Interface substitutions in a minibinder against a galactosamine-specific PTS IIA component

The starting design is a helical minibinder of 94 residues, modelled against the galactosamine-specific IIA component of the phosphotransferase system (PTS) from Bacillota. All structures and binding outcomes here come from computation, not experiment.

Target sequence: MAINIILASHGLFAQEALKSAEMIIGLPQKNIAVLSVTKGKTYEESLDEIQTKLKALNEKNAETLVLVDIFGGTPANVSTYLTLTNENVLVYSGLNMPVLLELCLSNPENLAEAKKIIERAYPQALVNITEKAKEGEKQNGNQMDSY

Starting design: SDWPERLNARILVAQITKLYMEIKAEEEAGEVDEKKKAERKKEIKEHEKELKRLEKKLGVDPDETKEYKAILKDPDASPEEKSEAGLKIRKIIA

This is the structural model for those sequences.
């Protein structure tokens, strides 16, 4: 059974990232919950929410990965509390579409597998598309049309 | 690195898998919309063309995936069996 995932962000970023991943893949991701730290939501409210989501998710698998938007701020701070108080919680910042898609497509079943996936994928997710496109032109021997 | 191409290929496999699962699920429910079914089949063909291009570029051995691709197309395979086959293909490409 796949691990649990919690996506947490300032505002609706994590929620919209999940919606985009589901649109691309075409299936609901039932093992993924979202914490949105919207305007006016306190640390205590956010902590209560993420603990409730963790408890609900843990009914079938005890291992949970948390991806937060940035290091620092309420999403990261409540997630830090979770990882310090739960041995089965692993937290990374820098939530982005390539890493989220990779996790959804790979369906890791434990945190050791998830850690390997994230740490392999994250540095490779950044692509200089300009340079990649220019390399393809040289390899194919393409020439600019004359006028 | 070929990681972006491998990710894209796996996204296409997931999209193809979903389309076959939807076709099968509507048939099992007796709720087939022939226009939607035709649209899904057209989308499958478009995705399969791009997937083949990426698989050739990535050096994916067709013999490793053909059994699972056959399950995706099998009219007797359940949506759950198709979903599992799709996952197997994605792991092979990874």
């Amino acid at each position: 059974m796949a691990i649990n995932i919690i996506l947490a962000s300032h505002g609706l970023f994590a929620q919209e990232a999940l919606k985009s991943a589901e649109m691309i893949i075409g299936l609901p991701q039932k093992n993924i919950a979202v914490l949105s730290v919207t305007k006016g939501k306190t640390y205590e409210e956010s902590l209560d929410e993420i603990q409730t989501k963790l408890k609900a998710l843990n009914e079938k698998n005890a291992e949970t990965l948390v991806l937060v938007d940035i290091f620092g701020g309420t999403p990261a701070n409540v997630s830090t509390y979770l990882t310090l108080t739960n041995e089965n919680v692993l937290v990374y910042s820098g939530l982005n579409m390539p890493v989220l898609l990779e996790l959804c497509l790979s369906n890791p079943e434990n945190l050791a597998e998830a850690k390997k996936i994230i740490e392999r994928a994250y540095p490779q997710a950044l692509v200089n598309i300009t340079e990649k496109a220019k390399e393809g032109e040289k390899q194919n021997g393409n020439q600019m049309d004359s006028y | 690195s070929d990681w972006p191409e491998r990710l894209n290929a796996r996204i296409l496999v997931a999209q193809i898998t979903k389309l076959y699962m939807e076709i099968k699920a509507e048939e099992e429910a007796g709720e087939v919309d022939e226009k939607k079914k035709a649209e899904r089949k057209k989308e499958i063909k478009e995705h399969e063309k791009e997937l083949k291009r990426l698989e050739k570029k990535l050096g994916v051995d067709p013999d490793e995936t053909k059994e699972y691709k056959a399950i995706l197309k099998d009219p007797d395979a359940s949506p759950e069996e198709k979903s599992e086959a799709g996952l197997k293909i994605r792991k092979i490409i990874a």

The binder meets the target mainly through helix 1. Its W3 lies against target P98, E102, A121, Q124 and A125, and its L7 against P98 and L101. Binder P4, I11 and K18 rest on target V127, I24 and G26, respectively. Salt bridges join binder E5 to target K132 and binder R10 to target E102, while binder S1 hydrogen-bonds to target Q124 and binder Q15 to the backbone of target I24. From helix 4, R90 leans on target L105 and hydrogen-bonds to its backbone.

All substitutions are in the binder. Each design is built from, and compared with, the best design so far, called the baseline.

(1) L12V leaves the ranking essentially unchanged and is not kept. Although position 12 belongs to helix 1, neither leucine nor the smaller valine makes lasting contact with the target, which probably explains the indifference.

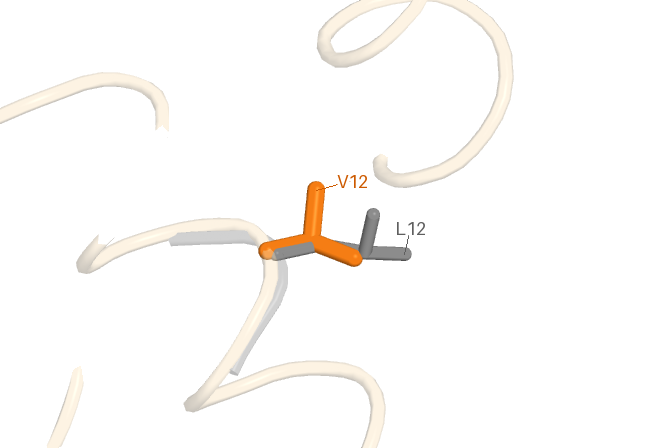
L12V, with no target residue near enough to draw; close-ups show the old side chain in gray, the new in orange and any target residues in blue. Dashes in these pictures mark polar contacts in a single prediction; only those that persist from model to model count as bonds in the text.

(2) E5W ranks about level with the baseline. The salt bridge to target K132 gives way to tryptophan packing against K132 and D145, and binder K18 gains contact with target L27. The new packing may offset the lost charge pair, but E5 stays.

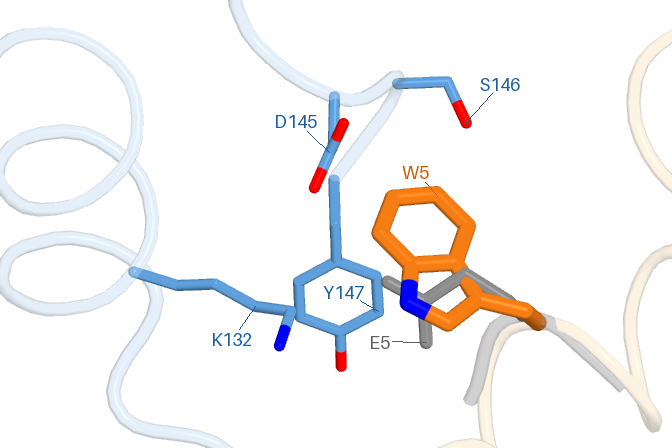
E5W with target K132, D145, S146 and Y147.

(3) L7Q is predicted to boost binding. Leucine lies against target P98 and L101, whereas glutamine hydrogen-bonds to the P98 backbone and to E102. Its amide appears to satisfy polar groups that a hydrocarbon side chain cannot. Binder R10 also gains contact with target L105, and binder L87 with target N107. Q7 enters the baseline.

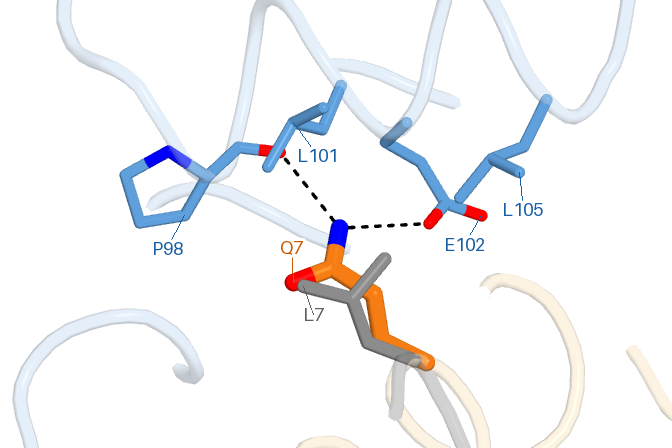
L7Q with target P98, L101, E102 and L105.

(4) With R10K, the modelled interaction gets stronger. Both arginine and lysine form a salt bridge with target E102 and rest against L105, so the contacts do not explain the gain. Each offers a positive tip for the acid and an aliphatic stem for the leucine. K10 is carried forward.

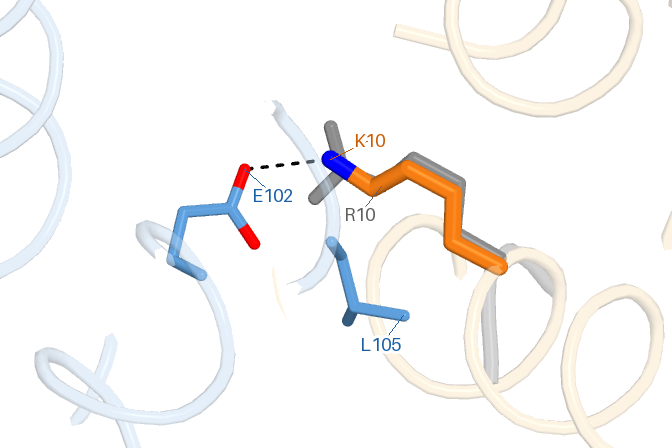
R10K beside target E102 and L105.

(5) E5D with A14L ranks far worse, and both are dropped. The shorter aspartate loses the salt bridge to target K132. Leucine presses on target I25 and L105, which alanine only grazes, and binder I11 also reaches L105. Meanwhile, helix 4 loses the packing of L87 on target N107 and of R90 on target L105. Added bulk at position 14 may disturb that helix's seating, although neither substitution is tested alone.

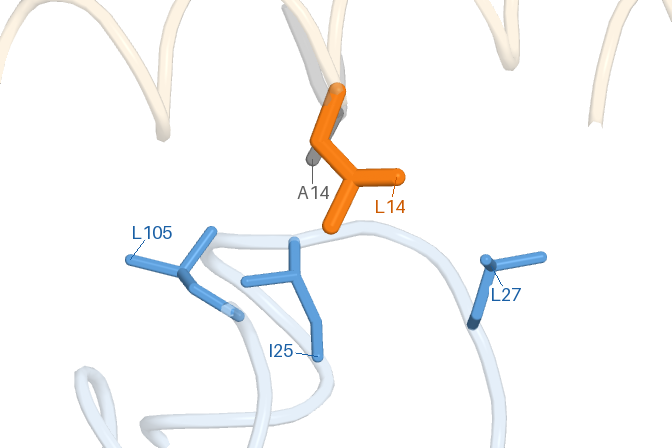
A14L with target I25, L27 and L105.

(6) A29S is computed to be roughly neutral and is not adopted. This helix 1 position has no persistent target contact before or after the hydroxyl is added. Binder L87 loses its contact with target N107, suggesting that this contact alone contributes little.

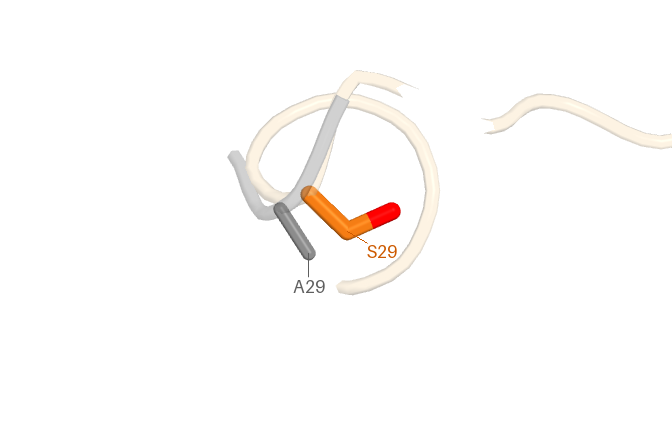
A29S, with no target residue close enough to be shown.

(7) Q7Y is predicted to diminish binding sharply. Tyrosine lies against target L101 but forfeits the hydrogen bonds to the P98 backbone and E102. Binder W3 also loses contact with target P98 and E102, as does binder P4 with target V127. The ring seems too bulky to fit without unsettling the start of helix 1, and Q7 is retained.

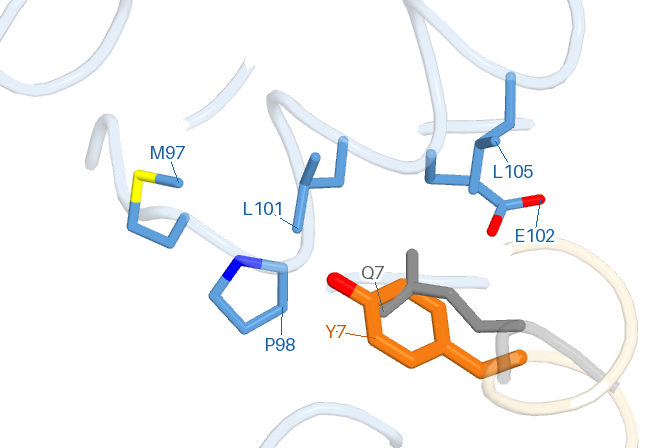
Q7Y among target M97, P98, L101, E102 and L105.

(8) R90E, in helix 4, is computed to be unfavorable. Arginine lies along target L105 and hydrogen-bonds to its backbone, while glutamate, shorter and unable to donate such a bond, scarcely reaches it. The binder shifts on the target, and its K10 and L87 lose their packing on L105 and N107, respectively. R90, which stays, plausibly helps set the binder's orientation.

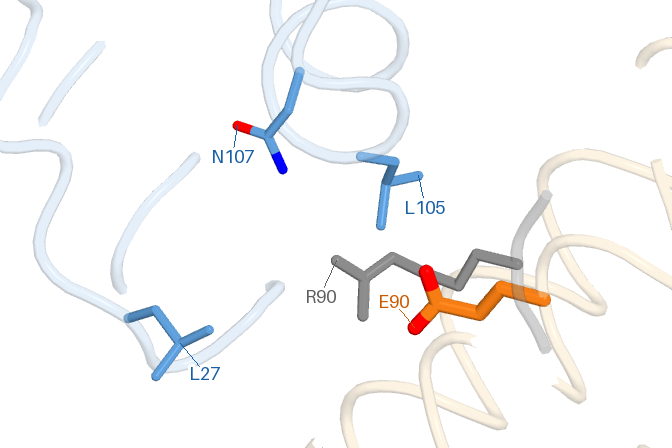
R90E with target L27, L105 and N107.

(9) K18R makes no appreciable difference to predicted binding. Arginine preserves the contact with target G26 and extends it to the loop residue L27. Extra packing here apparently adds little, and the baseline is unchanged.

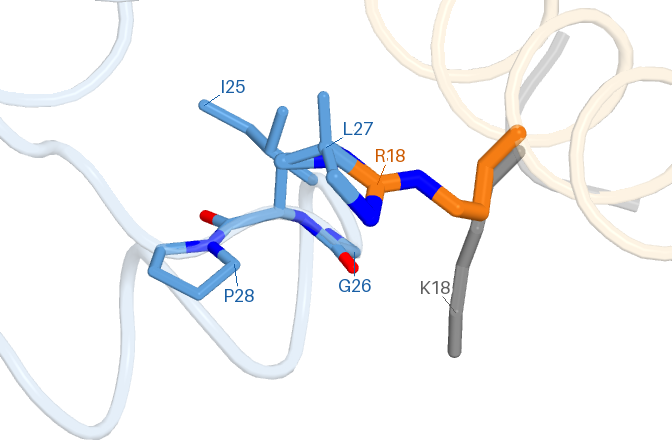
R18 from the K18R substitution beside target I25, G26, L27 and P28.

(10) The design carrying Q15M and K91F is expected to be a weaker binder. Methionine contacts target Y147 but cannot reproduce glutamine's hydrogen bond to the I24 backbone, and F91 in helix 4 loses lysine's marginal contact with target S106. Binder K10 and I11 no longer lie against target L105 and I24. Target D145 gains a hydrogen bond from binder H47 and packing from binder E50, but also sits near the like charge of binder E46. The cost cannot be assigned to either substitution, and neither is kept.

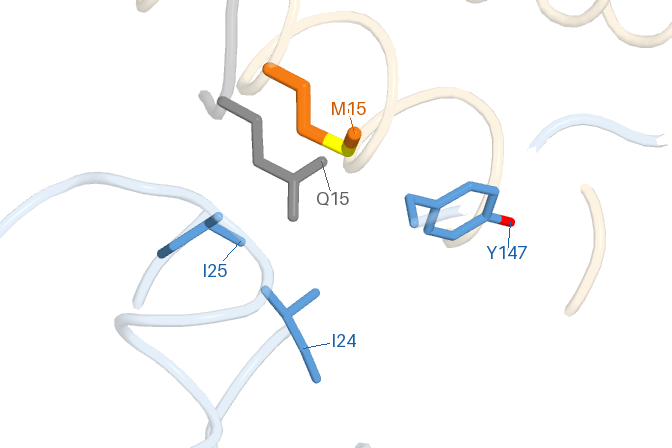
Q15M with target I24, I25 and Y147.

(11) P4E ranks worse than the baseline. Glutamate maintains the contact with target V127 and forms a salt bridge with K132, but binder E5 loses its own bridge to that lysine, and binder W3 loses contact with target A125. The charge pair is thus only relocated, possibly at the expense of proline's rigidity near the start of the helix. P4 remains.

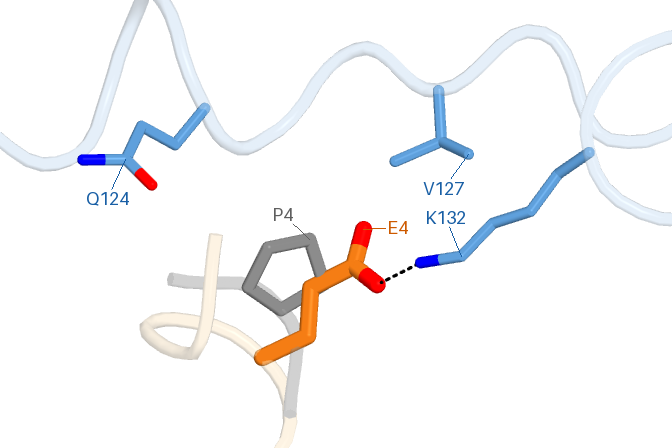
P4E with target Q124, V127 and K132.

(12) When E5Q and Q7R are combined, the modelled interaction gets weaker. Neutral Q5 gives up the salt bridge to target K132. R7, despite a charge complementary to target E102, only brushes P98, L101, E102 and L105 and makes none of glutamine's hydrogen bonds. Binder I11 gains contact with target L105, but binder S1 loses its bond to Q124 and binder W3 its packing on P98 and A125. Arginine may be too long for this site, though its effect is not isolated. Both substitutions are discarded.

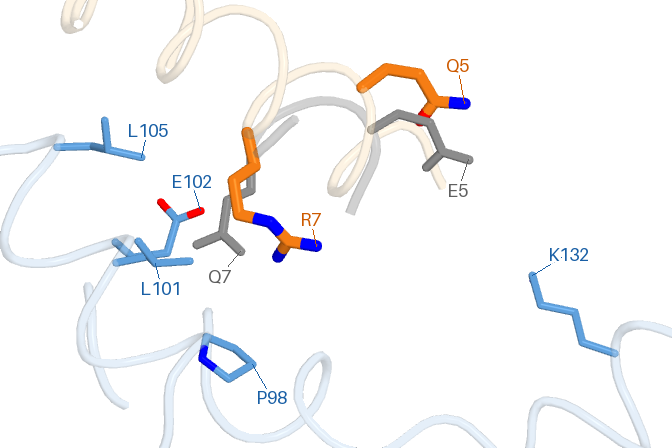
Q7R and E5Q with target P98, L101, E102, L105 and K132.

(13) W3L together with K18W is computed to be unfavorable and is set aside. Leucine reaches only target R120 and Q124, where tryptophan spans P98, E102, A121, Q124 and A125. W18 hydrogen-bonds to the backbone of target G26 and covers G26, L27 and P28. The smaller footprint at position 3 is a likely cost, but this pair cannot separate the two effects.

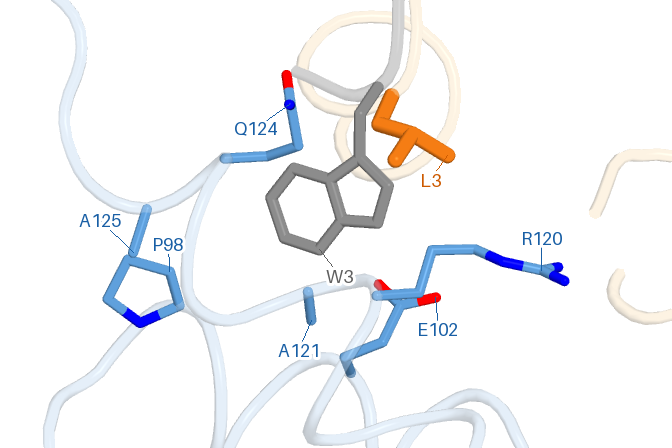
W3L with target P98, E102, R120, A121, Q124 and A125.

(14) The combination of Q15R, E43R, T65S and K82L ranks better, and all four join the baseline. R15 preserves the hydrogen bond to the backbone of target I24 while also lying against Y147, and binder E50 gains contact with target D145. Positions 43, 65 and 82, in helices 2, 3 and 4, make no sustained target contact in either form. As a longer hydrogen-bond donor, R15 offers the most visible explanation, but the gain belongs to the set.

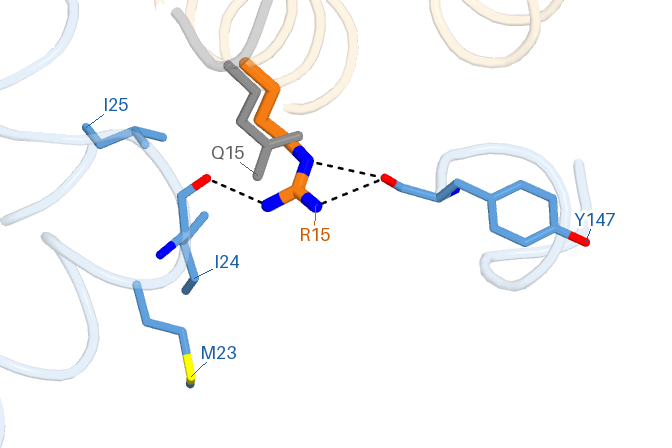
Q15R with target M23, I24, I25 and Y147.

(15) K18G with R53K is predicted to boost binding, and both are carried forward. In this baseline K18 has no stable target contact, and glycine only skims target L27. In helix 2, K53 loses arginine's faint contact with target G141, and E50 parts from target D145. These contacts do not account for the improvement, and neither substitution can be credited alone.

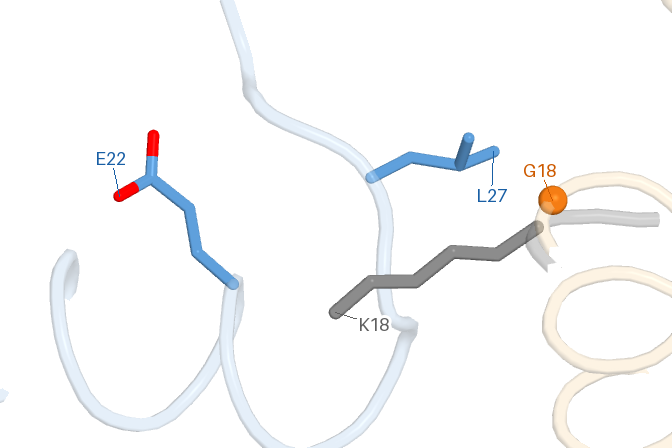
K18G with target E22 and L27.

(16) With Q7E, the modelled interaction gets much weaker, so Q7 stays. Glutamate has nearly the shape of glutamine but lacks its donor group. The hydrogen bonds to the target's P98 backbone and E102 disappear, and a negative charge now sits beside E102. Lost bonding and repulsion together probably explain the size of the drop.

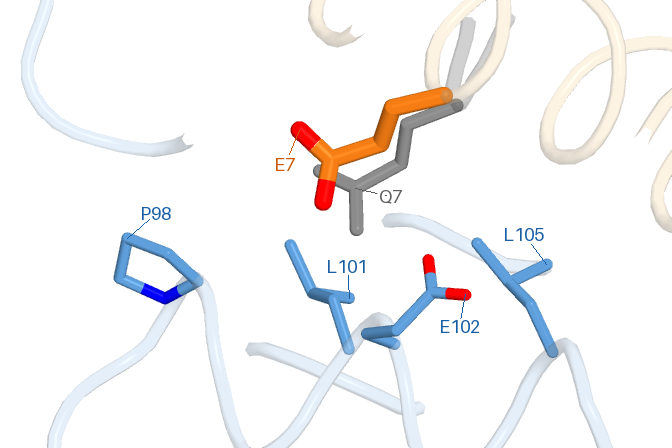
Q7E with target P98, L101, E102 and L105.

(17) The W3V design is expected to be a weaker binder and is not kept. Of the broad target patch under tryptophan, valine retains only Q124. Binder P4 loses contact with target V127, and new packing of binder Q7 on L101 and binder I11 on L105 does not compensate. This single substitution supports the inference from design 13 that position 3 benefits from a large ring.

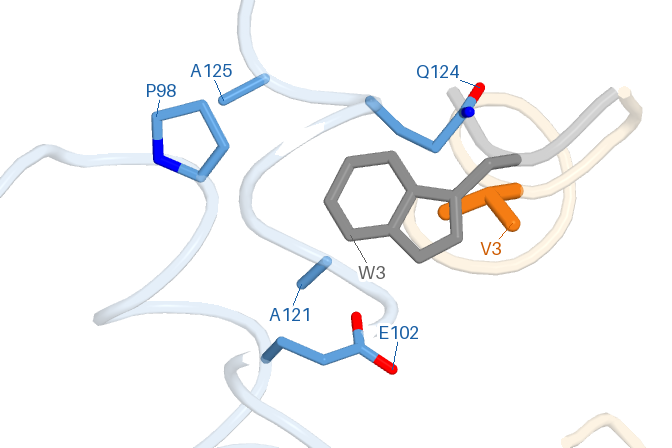
W3V with target P98, E102, A121, Q124 and A125.

The best design overall is design 15, which carries L7Q, R10K, Q15R, K18G, E43R, R53K, T65S and K82L. It ranks far better than the starting design, and its interface is predicted with confidence.

Final design: SDWPERQNAKILVARITGLYMEIKAEEEAGEVDEKKKAERKKRIKEHEKELKKLEKKLGVDPDESKEYKAILKDPDASPEELSEAGLKIRKIIA

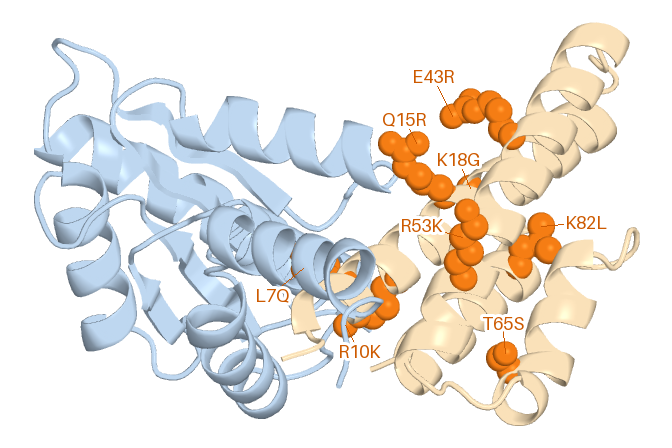
The final complex, with the target in pale blue, the binder in pale orange and side chains that differ from the start as orange spheres.

Against this target, the predictions favor a binder whose first helix combines broad packing with well-placed hydrogen-bond donors. They favor tryptophan at position 3, spanning target P98, E102, A121, Q124 and A125, and glutamine at position 7, bonding to the P98 backbone and E102. Lysine is preferred to arginine at position 10, against target E102 and L105. Donors at positions 15 and 90, both arginine in the final design, engage the target backbone at I24 and L105. Binder S1, P4, E5 and I11 complete the main contacts, while position 18 needs no large side chain.

The predictions disfavor an acid or a bulky ring at position 7 most clearly, along with a small side chain at position 3 and glutamate at position 4 or 90. Leucine at 14, methionine at 15 and arginine at 7 also warrant caution, although each is seen only alongside another substitution.